# Antibody Fv variants against a LysM domain-containing protein

The target was a LysM domain-containing protein from Bacteroidota.

Target sequence: MKINQFFKTNALAIAAIIFAGTTMSFKLAEKKAAPQDFYYNSSDISPNAFHNVANWNTTMPTDCSTEEPVRPCKVTVPEGSTLSSVLGSKTNSQVLAISQGYRPAP

Starting Fv, with VH and VL each numbered sequentially: VH: QVQLVQSGAEVKKPGASVKVSCKASGYTFTKYYINWMRQAPGQGLEWMGWINPENGGTTYADKFQGRVTFTLDTSISTAYMELSRLRSDDTAVYYCARSRLSKSMQRLDKWGQGTLVTVSS VL: DVVMTQSPLSLPVTLGQPASISCRSSQSLLDSDGLNFLHWYLQKPGQSPQLLIYLANIRLWGVPDRFSGSGSGTDFTLKISRVEAEDVGVYYCMQALQLPFTFGQGTKLEIK

Predicted structure:
Amino acid sequence: MKINQFFKTNALAIAAIIFAGTTMSFKLAEKKAAPQDFYYNSSDISPNAFHNVANWNTTMPTDCSTEEPVRPCKVTVPEGSTLSSVLGSKTNSQVLAISQGYRPAP
Amino acid sequence: QVQLVQSGAEVKKPGASVKVSCKASGYTFTKYYINWMRQAPGQGLEWMGWINPENGGTTYADKFQGRVTFTLDTSISTAYMELSRLRSDDTAVYYCARSRLSKSMQRLDKWGQGTLVTVSS
Amino acid sequence: DVVMTQSPLSLPVTLGQPASISCRSSQSLLDSDGLNFLHWYLQKPGQSPQLLIYLANIRLWGVPDRFSGSGSGTDFTLKISRVEAEDVGVYYCMQALQLPFTFGQGTKLEIK
Repeated sequence: MKINQFFKTNALAIAAIIFAGTTMSFKLAEKKAAPQDFYYNSSDISPNAFHNVANWNTTMPTDCSTEEPVRPCKVTVPEGSTLSSVLGSKTNSQVLAISQGYRPAP
Repeated sequence: QVQLVQSGAEVKKPGASVKVSCKASGYTFTKYYINWMRQAPGQGLEWMGWINPENGGTTYADKFQGRVTFTLDTSISTAYMELSRLRSDDTAVYYCARSRLSKSMQRLDKWGQGTLVTVSS
Repeated sequence: DVVMTQSPLSLPVTLGQPASISCRSSQSLLDSDGLNFLHWYLQKPGQSPQLLIYLANIRLWGVPDRFSGSGSGTDFTLKISRVEAEDVGVYYCMQALQLPFTFGQGTKLEIK
């Protein structure tokens, strides 16, 4: 039950403290995340590289543009989803199709 | 920057032909279809077809088959649309627009400025 | 041919208020890979159309986040969370799953 960080604020995070002793006989609801942008930060253009979540992070590259669709620049992960589910087992072409902006050849 | 620049407005009589040009710049011409659309005054958009600049292959919407011809001059990154046997209901703004050759990226992400063709007696 | 039907065809909106445009297709636009081949365009007065949203819900680079797309299969929606004066124009949906590509009739958004 660890959540970061936007919880800092409000009583949203507090449930964990009180429940140290309860039986966990019920499932806690997964808290849905706000929309988040991820950026392709790898030179790897080999088959299936673009769905590999390890090639993505939250730092925008300096060379993103609307042209030269060799590598993805950005995908937006909707509220309540994960990068892994958005990318799934998509081919490089399918990841490029859902990308916002692109990066040139490494 | 990416641009598609079309030829100027034309006034034609019924039965004539018109040839509209679409000059591309700022991108690799052979990586994108050139699509042609038209829009009659006060009306919506209608896809007329496309040409593949890689190999010259064309597809025409059935409504225009036999009257429209798409051609290329790849040496100057230019596509052409010729519409023959013009009628008054061919009066419209004609647009070119590009779409990536890859099926998953077939969206019209850049458009020319449009060319008004007026057909009147 | 896939028939695309938009509603409403005329949409007067007060500045700052939300707007919603529906687009329906006569056939599913969902391909075997789970992508919806539905794109949204805006034609501002006196201009050529410009791409706003592709594959139902992805904003083109530079499009403000007040624009959002949703839907799947045959039923799609474009929303503007807070209409601004620059949003005036005619909105078109287009299917790109199969040839010929076909457009909806257009929705004219005006400030009232």

All structures and binding outcomes described here were computed, not measured.

## Step 1. VH arginine 107 to glutamate

VH Arg107, in CDR-H3, hydrogen-bonded to target Tyr102 and the backbone of target Ala97. The glutamate variant showed a large loss of predicted affinity, so the starting Fv remained the working design.

The variant could not be placed reliably on the target. Arginine donates hydrogen bonds, whereas glutamate is a shorter, oppositely charged acceptor, so it probably could not maintain the same bonds.

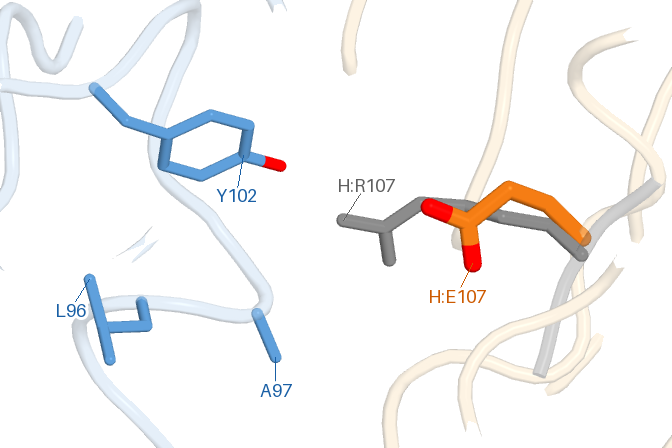
VH arginine 107 (gray) to glutamate (orange), with the variant laid onto the earlier pose and target Leu96, Ala97 and Tyr102 in blue. Dashes in these pictures mark polar contacts in a single prediction; the text goes by what most predictions agree on, which may be fewer bonds.

## Step 2. VH arginine 98 to lysine

VH Arg98, in CDR-H3, formed a salt bridge with target Glu67. Mutation to lysine appeared detrimental to predicted binding, and arginine was retained.

Lysine kept the salt bridge, and VL Trp61 gained packing against target Ser65, so the contacts did not explain the loss. Arginine's broader hydrogen-bonding group may have suited this loop better.

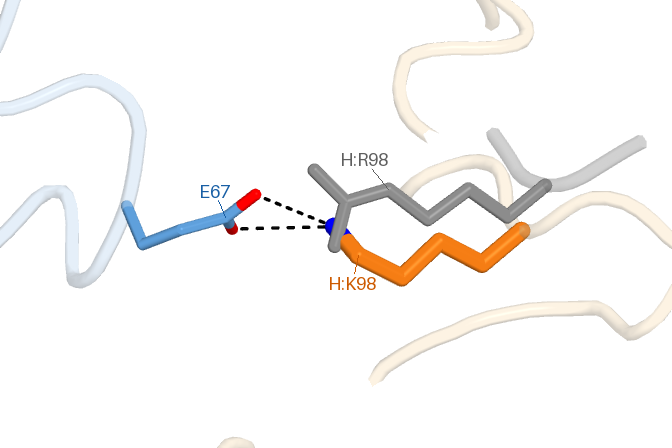
VH arginine 98 to lysine, with target Glu67.

## Step 3. VH tyrosine 32 to phenylalanine

VH Tyr32, in CDR-H1, only grazed target Glu67. In the presence of phenylalanine, predicted binding appeared essentially unaffected, and the mutation was not adopted.

The new ring also grazed Glu67, while the pose shifted and VH Arg100 gained a hydrogen bond to that residue's backbone. The tyrosine hydroxyl seemed to matter little in this setting.

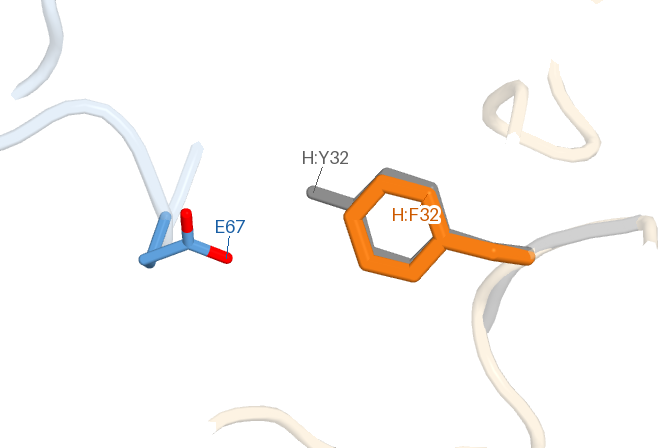
VH tyrosine 32 to phenylalanine beside target Glu67, with the old binder laid onto the new pose.

## Step 4. VL leucine 60 to phenylalanine

VL Leu60, in CDR-L2, had no consistent contact with the target. The phenylalanine variant gained predicted affinity and became the working design.

The ring brushed target Thr66, while VL Trp61 lost its packing against target Lys74. A broad aromatic face may have fitted better beside the Thr66 loop, although so light a contact explained little.

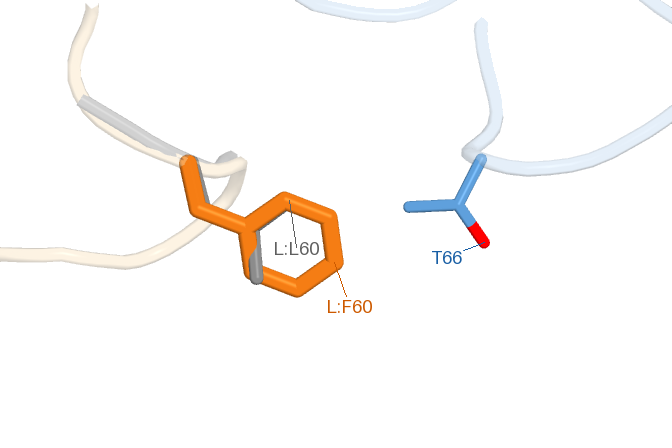
VL leucine 60 to phenylalanine, with target Thr66.

## Step 5. VH methionine 105 to aspartate

VH Met105, in CDR-H3, lay against target Pro69, Ala97 and Tyr102. Mutation to aspartate appeared highly detrimental to modelled binding and was discarded.

No dependable pose emerged. Flexible, nonpolar methionine suits such a hydrophobic patch, whereas aspartate would probably fill less of it and pay a penalty for removing its charge from water.

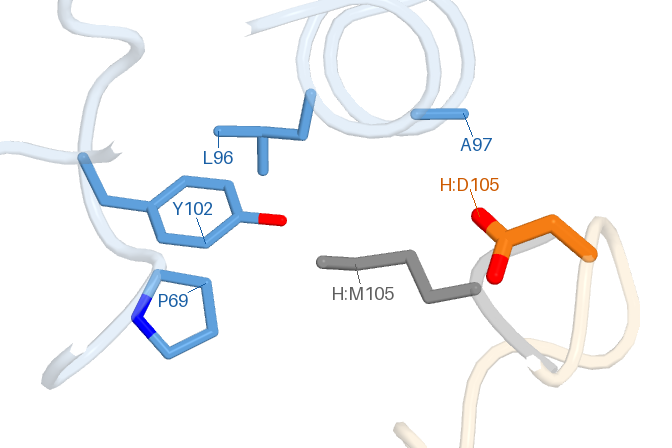
VH methionine 105 to aspartate, with target Pro69, Leu96, Ala97 and Tyr102.

## Step 6. VL leucine 55 to valine

VL Leu55, in CDR-L2, packed against Ala97 and Ile98 of the target helix. With valine present, predicted binding appeared about the same, and leucine stayed.

The shorter side chain retained only a glancing contact with Ala97. This suggested that the leucine's extra packing contributed little, at least compared with another nonpolar residue.

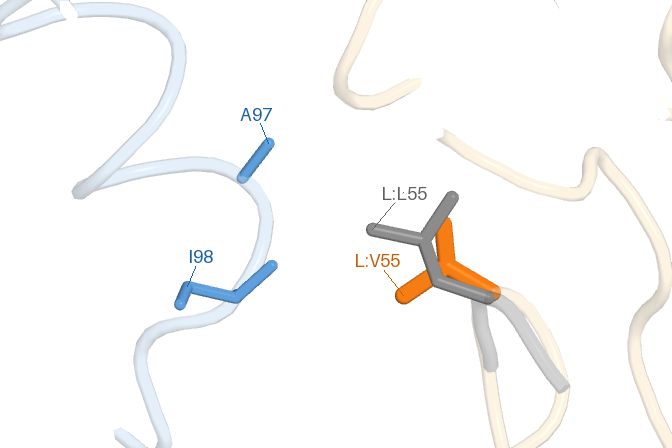
VL leucine 55 to valine, with target Ala97 and Ile98.

## Step 7. VH arginine 100 to proline

VH Arg100, in CDR-H3, rested against target Pro69. The proline variant showed a gain in predicted affinity and was carried forward.

Proline itself made no persistent target contact. Instead, VH Tyr27 packed against target Glu68, and VH Thr28 hydrogen-bonded to it through both backbone and side chain. The salt bridge from VH Arg98 to target Glu67 disappeared, as did packing between VL Asp33 and target Gln94. Proline restricts the backbone, and may have reshaped CDR-H3 so that CDR-H1 could engage.

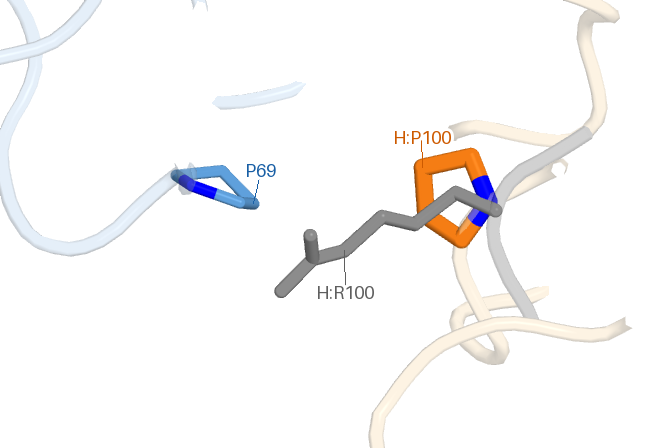
VH arginine 100 to proline, with target Pro69.

## Step 8. VL isoleucine 58 to arginine

VL Ile58, in CDR-L2, packed against target Ile98 and Gln100. Mutation to arginine appeared strongly detrimental to predicted binding, and the working design was unchanged.

The variant had no reliable bound arrangement. A long, charged side chain was probably hard to accommodate where compact isoleucine had met the hydrophobic end of the target helix.

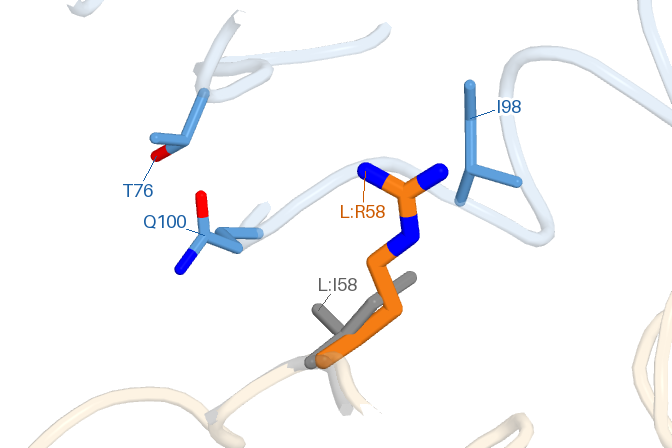
VL isoleucine 58 to arginine, with target Thr76, Ile98 and Gln100.

## Step 9. VL tryptophan 61 to valine

VL Trp61, in CDR-L2, spread across target Met60, Cys64, Thr66, Cys73, Lys74, Gln100 and Gly101. In the presence of valine, modelled binding appeared greatly diminished, so tryptophan was kept.

Valine reached only Thr66. VH Tyr27 lost its packing on target Glu68, VH Thr28 its backbone bond to Glu68, and VH Tyr32 its bond to the target Glu67 backbone. The VH Arg98 salt bridge and VL Asp33 packing returned without compensating. The large indole probably bridged target segments that valine could not span.

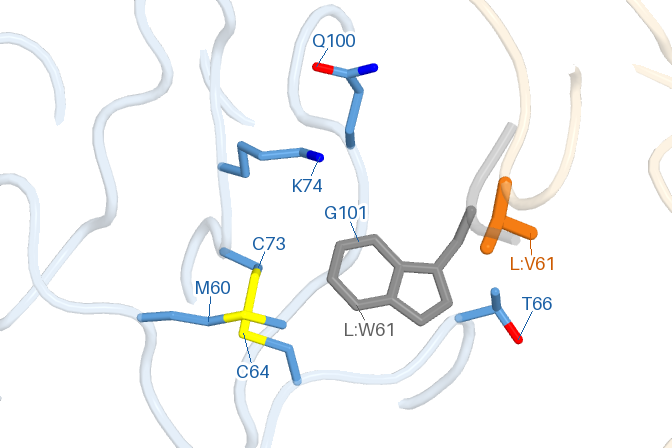
VL tryptophan 61 to valine, with target Met60, Cys64, Thr66, Cys73, Lys74, Gln100 and Gly101.

## Step 10. VL tyrosine 54 to threonine

VL Tyr54, a framework residue, hydrogen-bonded to the backbone of target Ser99. The threonine variant lost predicted affinity and was set aside.

Threonine merely skimmed target Ala97, and target Gln100 lost both its packing with VL Ile58 and its hydrogen bond to the VL Arg59 backbone. Although threonine also carries a hydroxyl, it was probably too short to reach Ser99 and steady these neighboring contacts.

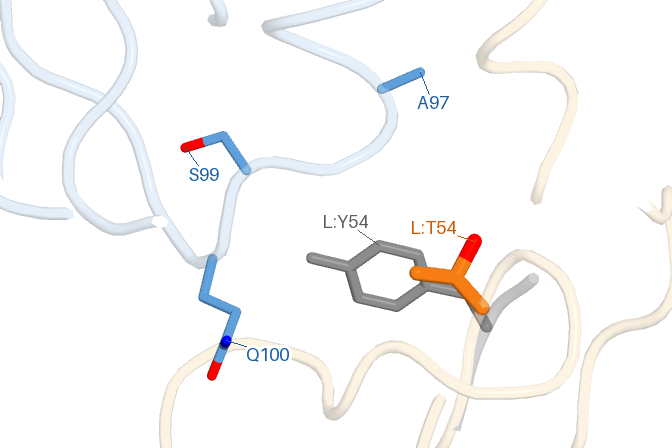
VL tyrosine 54 to threonine, with target Ala97, Ser99 and Gln100.

## Step 11. VH tyrosine 32 to phenylalanine

In the working design, which now carried VL Phe60 and VH Pro100, VH Tyr32 hydrogen-bonded to the backbone of target Glu67. Mutation to phenylalanine appeared beneficial to predicted binding and was adopted.

The ring gave up the hydrogen bond and packed against target Glu68 and Pro69. The same mutation had been neutral in step 3. The CDR-H1 contacts that arrived with VH Pro100 may have positioned the ring where packing was worth more than the hydroxyl.

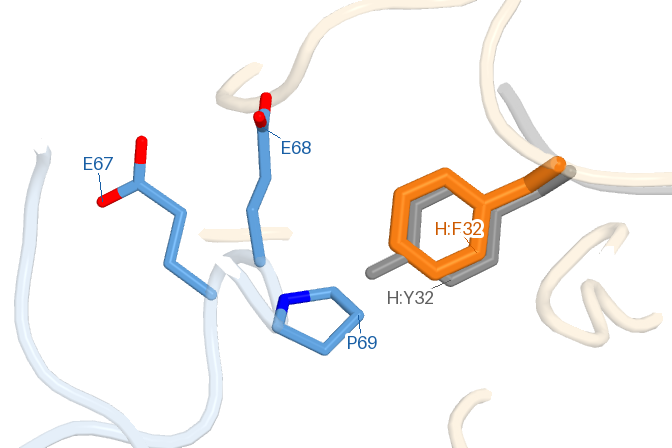
VH tyrosine 32 to phenylalanine, with target Glu67, Glu68 and Pro69.

## Step 12. VH methionine 105 to aspartate

VH Met105 now touched target Leu96 as well as Pro69, Ala97 and Tyr102. With aspartate in its place, predicted binding appeared sharply diminished, and methionine was retained.

As in step 5, no trustworthy pose was obtained. The same result in two backgrounds supported the inference that this patch needed nonpolar bulk.

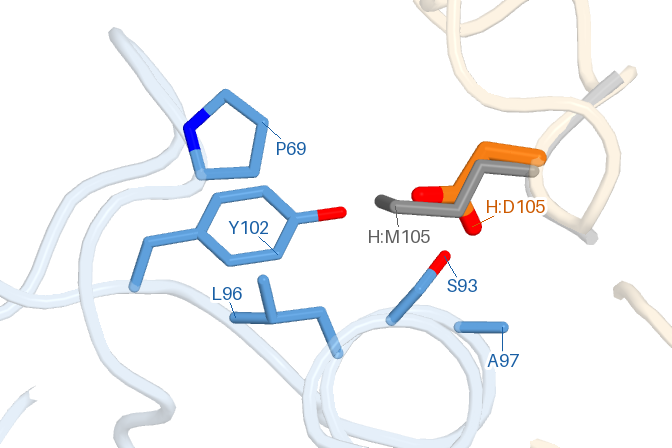
VH methionine 105 to aspartate, with target Pro69, Ser93, Leu96, Ala97 and Tyr102.

## Step 13. VL phenylalanine 60 to isoleucine

VL Phe60 by now packed against target Thr66. The isoleucine variant showed a loss of predicted affinity, so phenylalanine stayed.

Isoleucine also packed against Thr66. New hydrogen bonds joined the VH Val2 backbone to target Glu67 and VH Lys110 to target Thr66, and VL Trp61 met target Ser65. However, target Glu68 lost its packing with VH Tyr27 and Phe32 and its bond to the VH Thr28 backbone. Since phenylalanine outperformed both leucine and isoleucine, ring shape probably mattered beyond hydrophobicity alone.

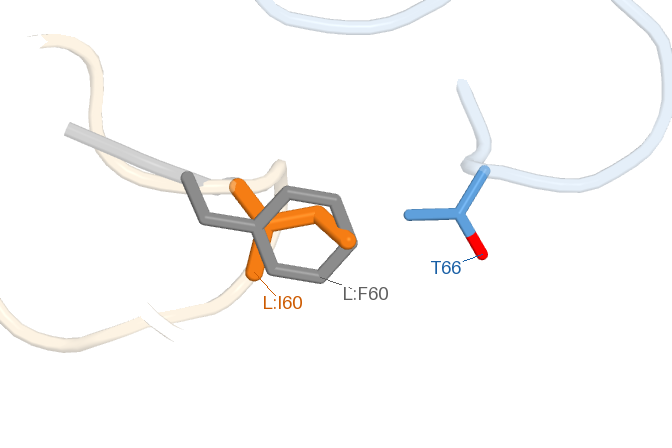
VL phenylalanine 60 to isoleucine, with target Thr66.

## Step 14. VH serine 104 to alanine

VH Ser104, in CDR-H3, made only marginal contact with target Ser93, Gln94 and Ala97. Mutation to alanine appeared inconsequential for predicted binding and was not carried forward.

Alanine still brushed Ser93 and Ala97, suggesting that the hydroxyl added little at this stage.

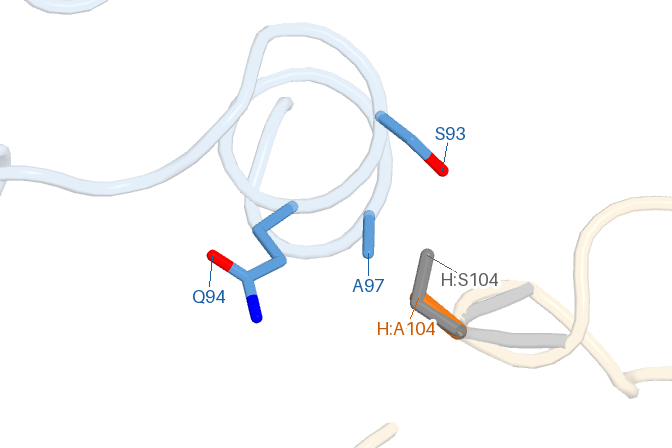
VH serine 104 to alanine, with target Ser93, Gln94 and Ala97.

## Step 15. VL leucine 35 to aspartate

VL Leu35, in CDR-L1, lightly touched target Ile98. In the presence of aspartate, computed binding appeared greatly diminished, and leucine was kept.

Aspartate made no lasting target contact, and VH Tyr27 lost its packing against target Glu68. These modest changes did not account for the size of the loss. A charge may have been unfavorable near Ile98, or leucine may have supported the antibody's own loops.

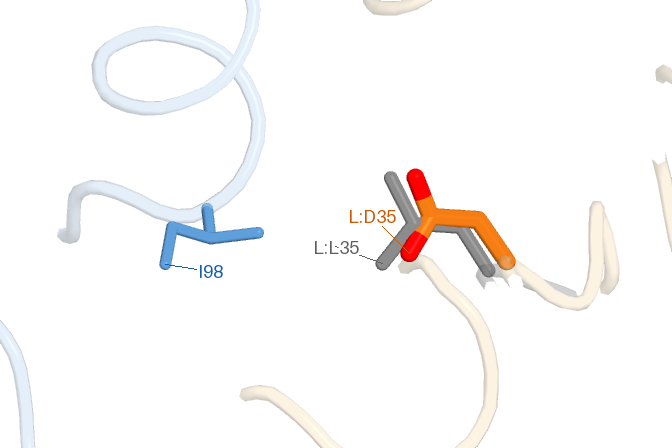
VL leucine 35 to aspartate, with target Ile98.

## Step 16. VH lysine 31 to asparagine

VH Lys31, in CDR-H1, grazed target Glu68. The asparagine variant roughly matched the working design in predicted affinity and was not adopted.

Asparagine made a similarly faint contact. Despite the nearby glutamate, the lysine's positive charge seemed to contribute little.

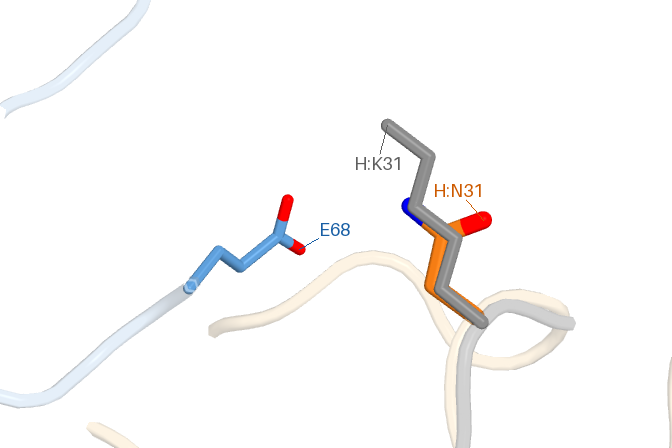
VH lysine 31 to asparagine, with target Glu68.

## The final design and the target's preferences

The best design combined VL leucine 60 to phenylalanine, VH arginine 100 to proline and VH tyrosine 32 to phenylalanine. Its predicted binding was far better than that of the starting Fv, and its interface was modelled with confidence.

Final Fv: VH: QVQLVQSGAEVKKPGASVKVSCKASGYTFTKFYINWMRQAPGQGLEWMGWINPENGGTTYADKFQGRVTFTLDTSISTAYMELSRLRSDDTAVYYCARSPLSKSMQRLDKWGQGTLVTVSS VL: DVVMTQSPLSLPVTLGQPASISCRSSQSLLDSDGLNFLHWYLQKPGQSPQLLIYLANIRFWGVPDRFSGSGSGTDFTLKISRVEAEDVGVYYCMQALQLPFTFGQGTKLEIK

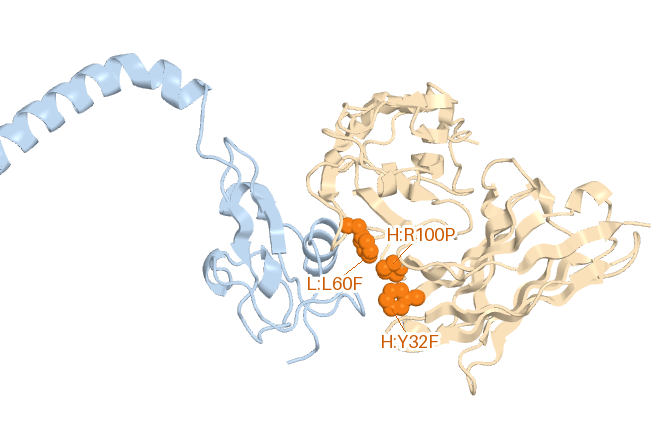
The whole final complex, with the target in pale blue, the binder in pale orange and side chains that differ from the start as orange spheres.

The predictions favored a large aromatic residue at VL 61 to span the target's loops, nonpolar side chains at VH 105 and VL 58 against its helix, and arginine at VH 107 to bond with target Ala97 and Tyr102. They also preferred the reach of tyrosine at VL 54 and arginine over lysine at VH 98. Along the target loop from Thr66 to Pro69, they favored phenylalanine at VL 60, proline at VH 100 and, with those present, phenylalanine at VH 32, while VH Tyr27 and Thr28 engaged target Glu68.

VH 31, VH 104 and VL 55 tolerated the modest changes tried. The predictions argued against acidic residues at VH 105, VH 107 and VL 35, arginine at VL 58, and smaller side chains in place of the rings at VL 54, 60 and 61.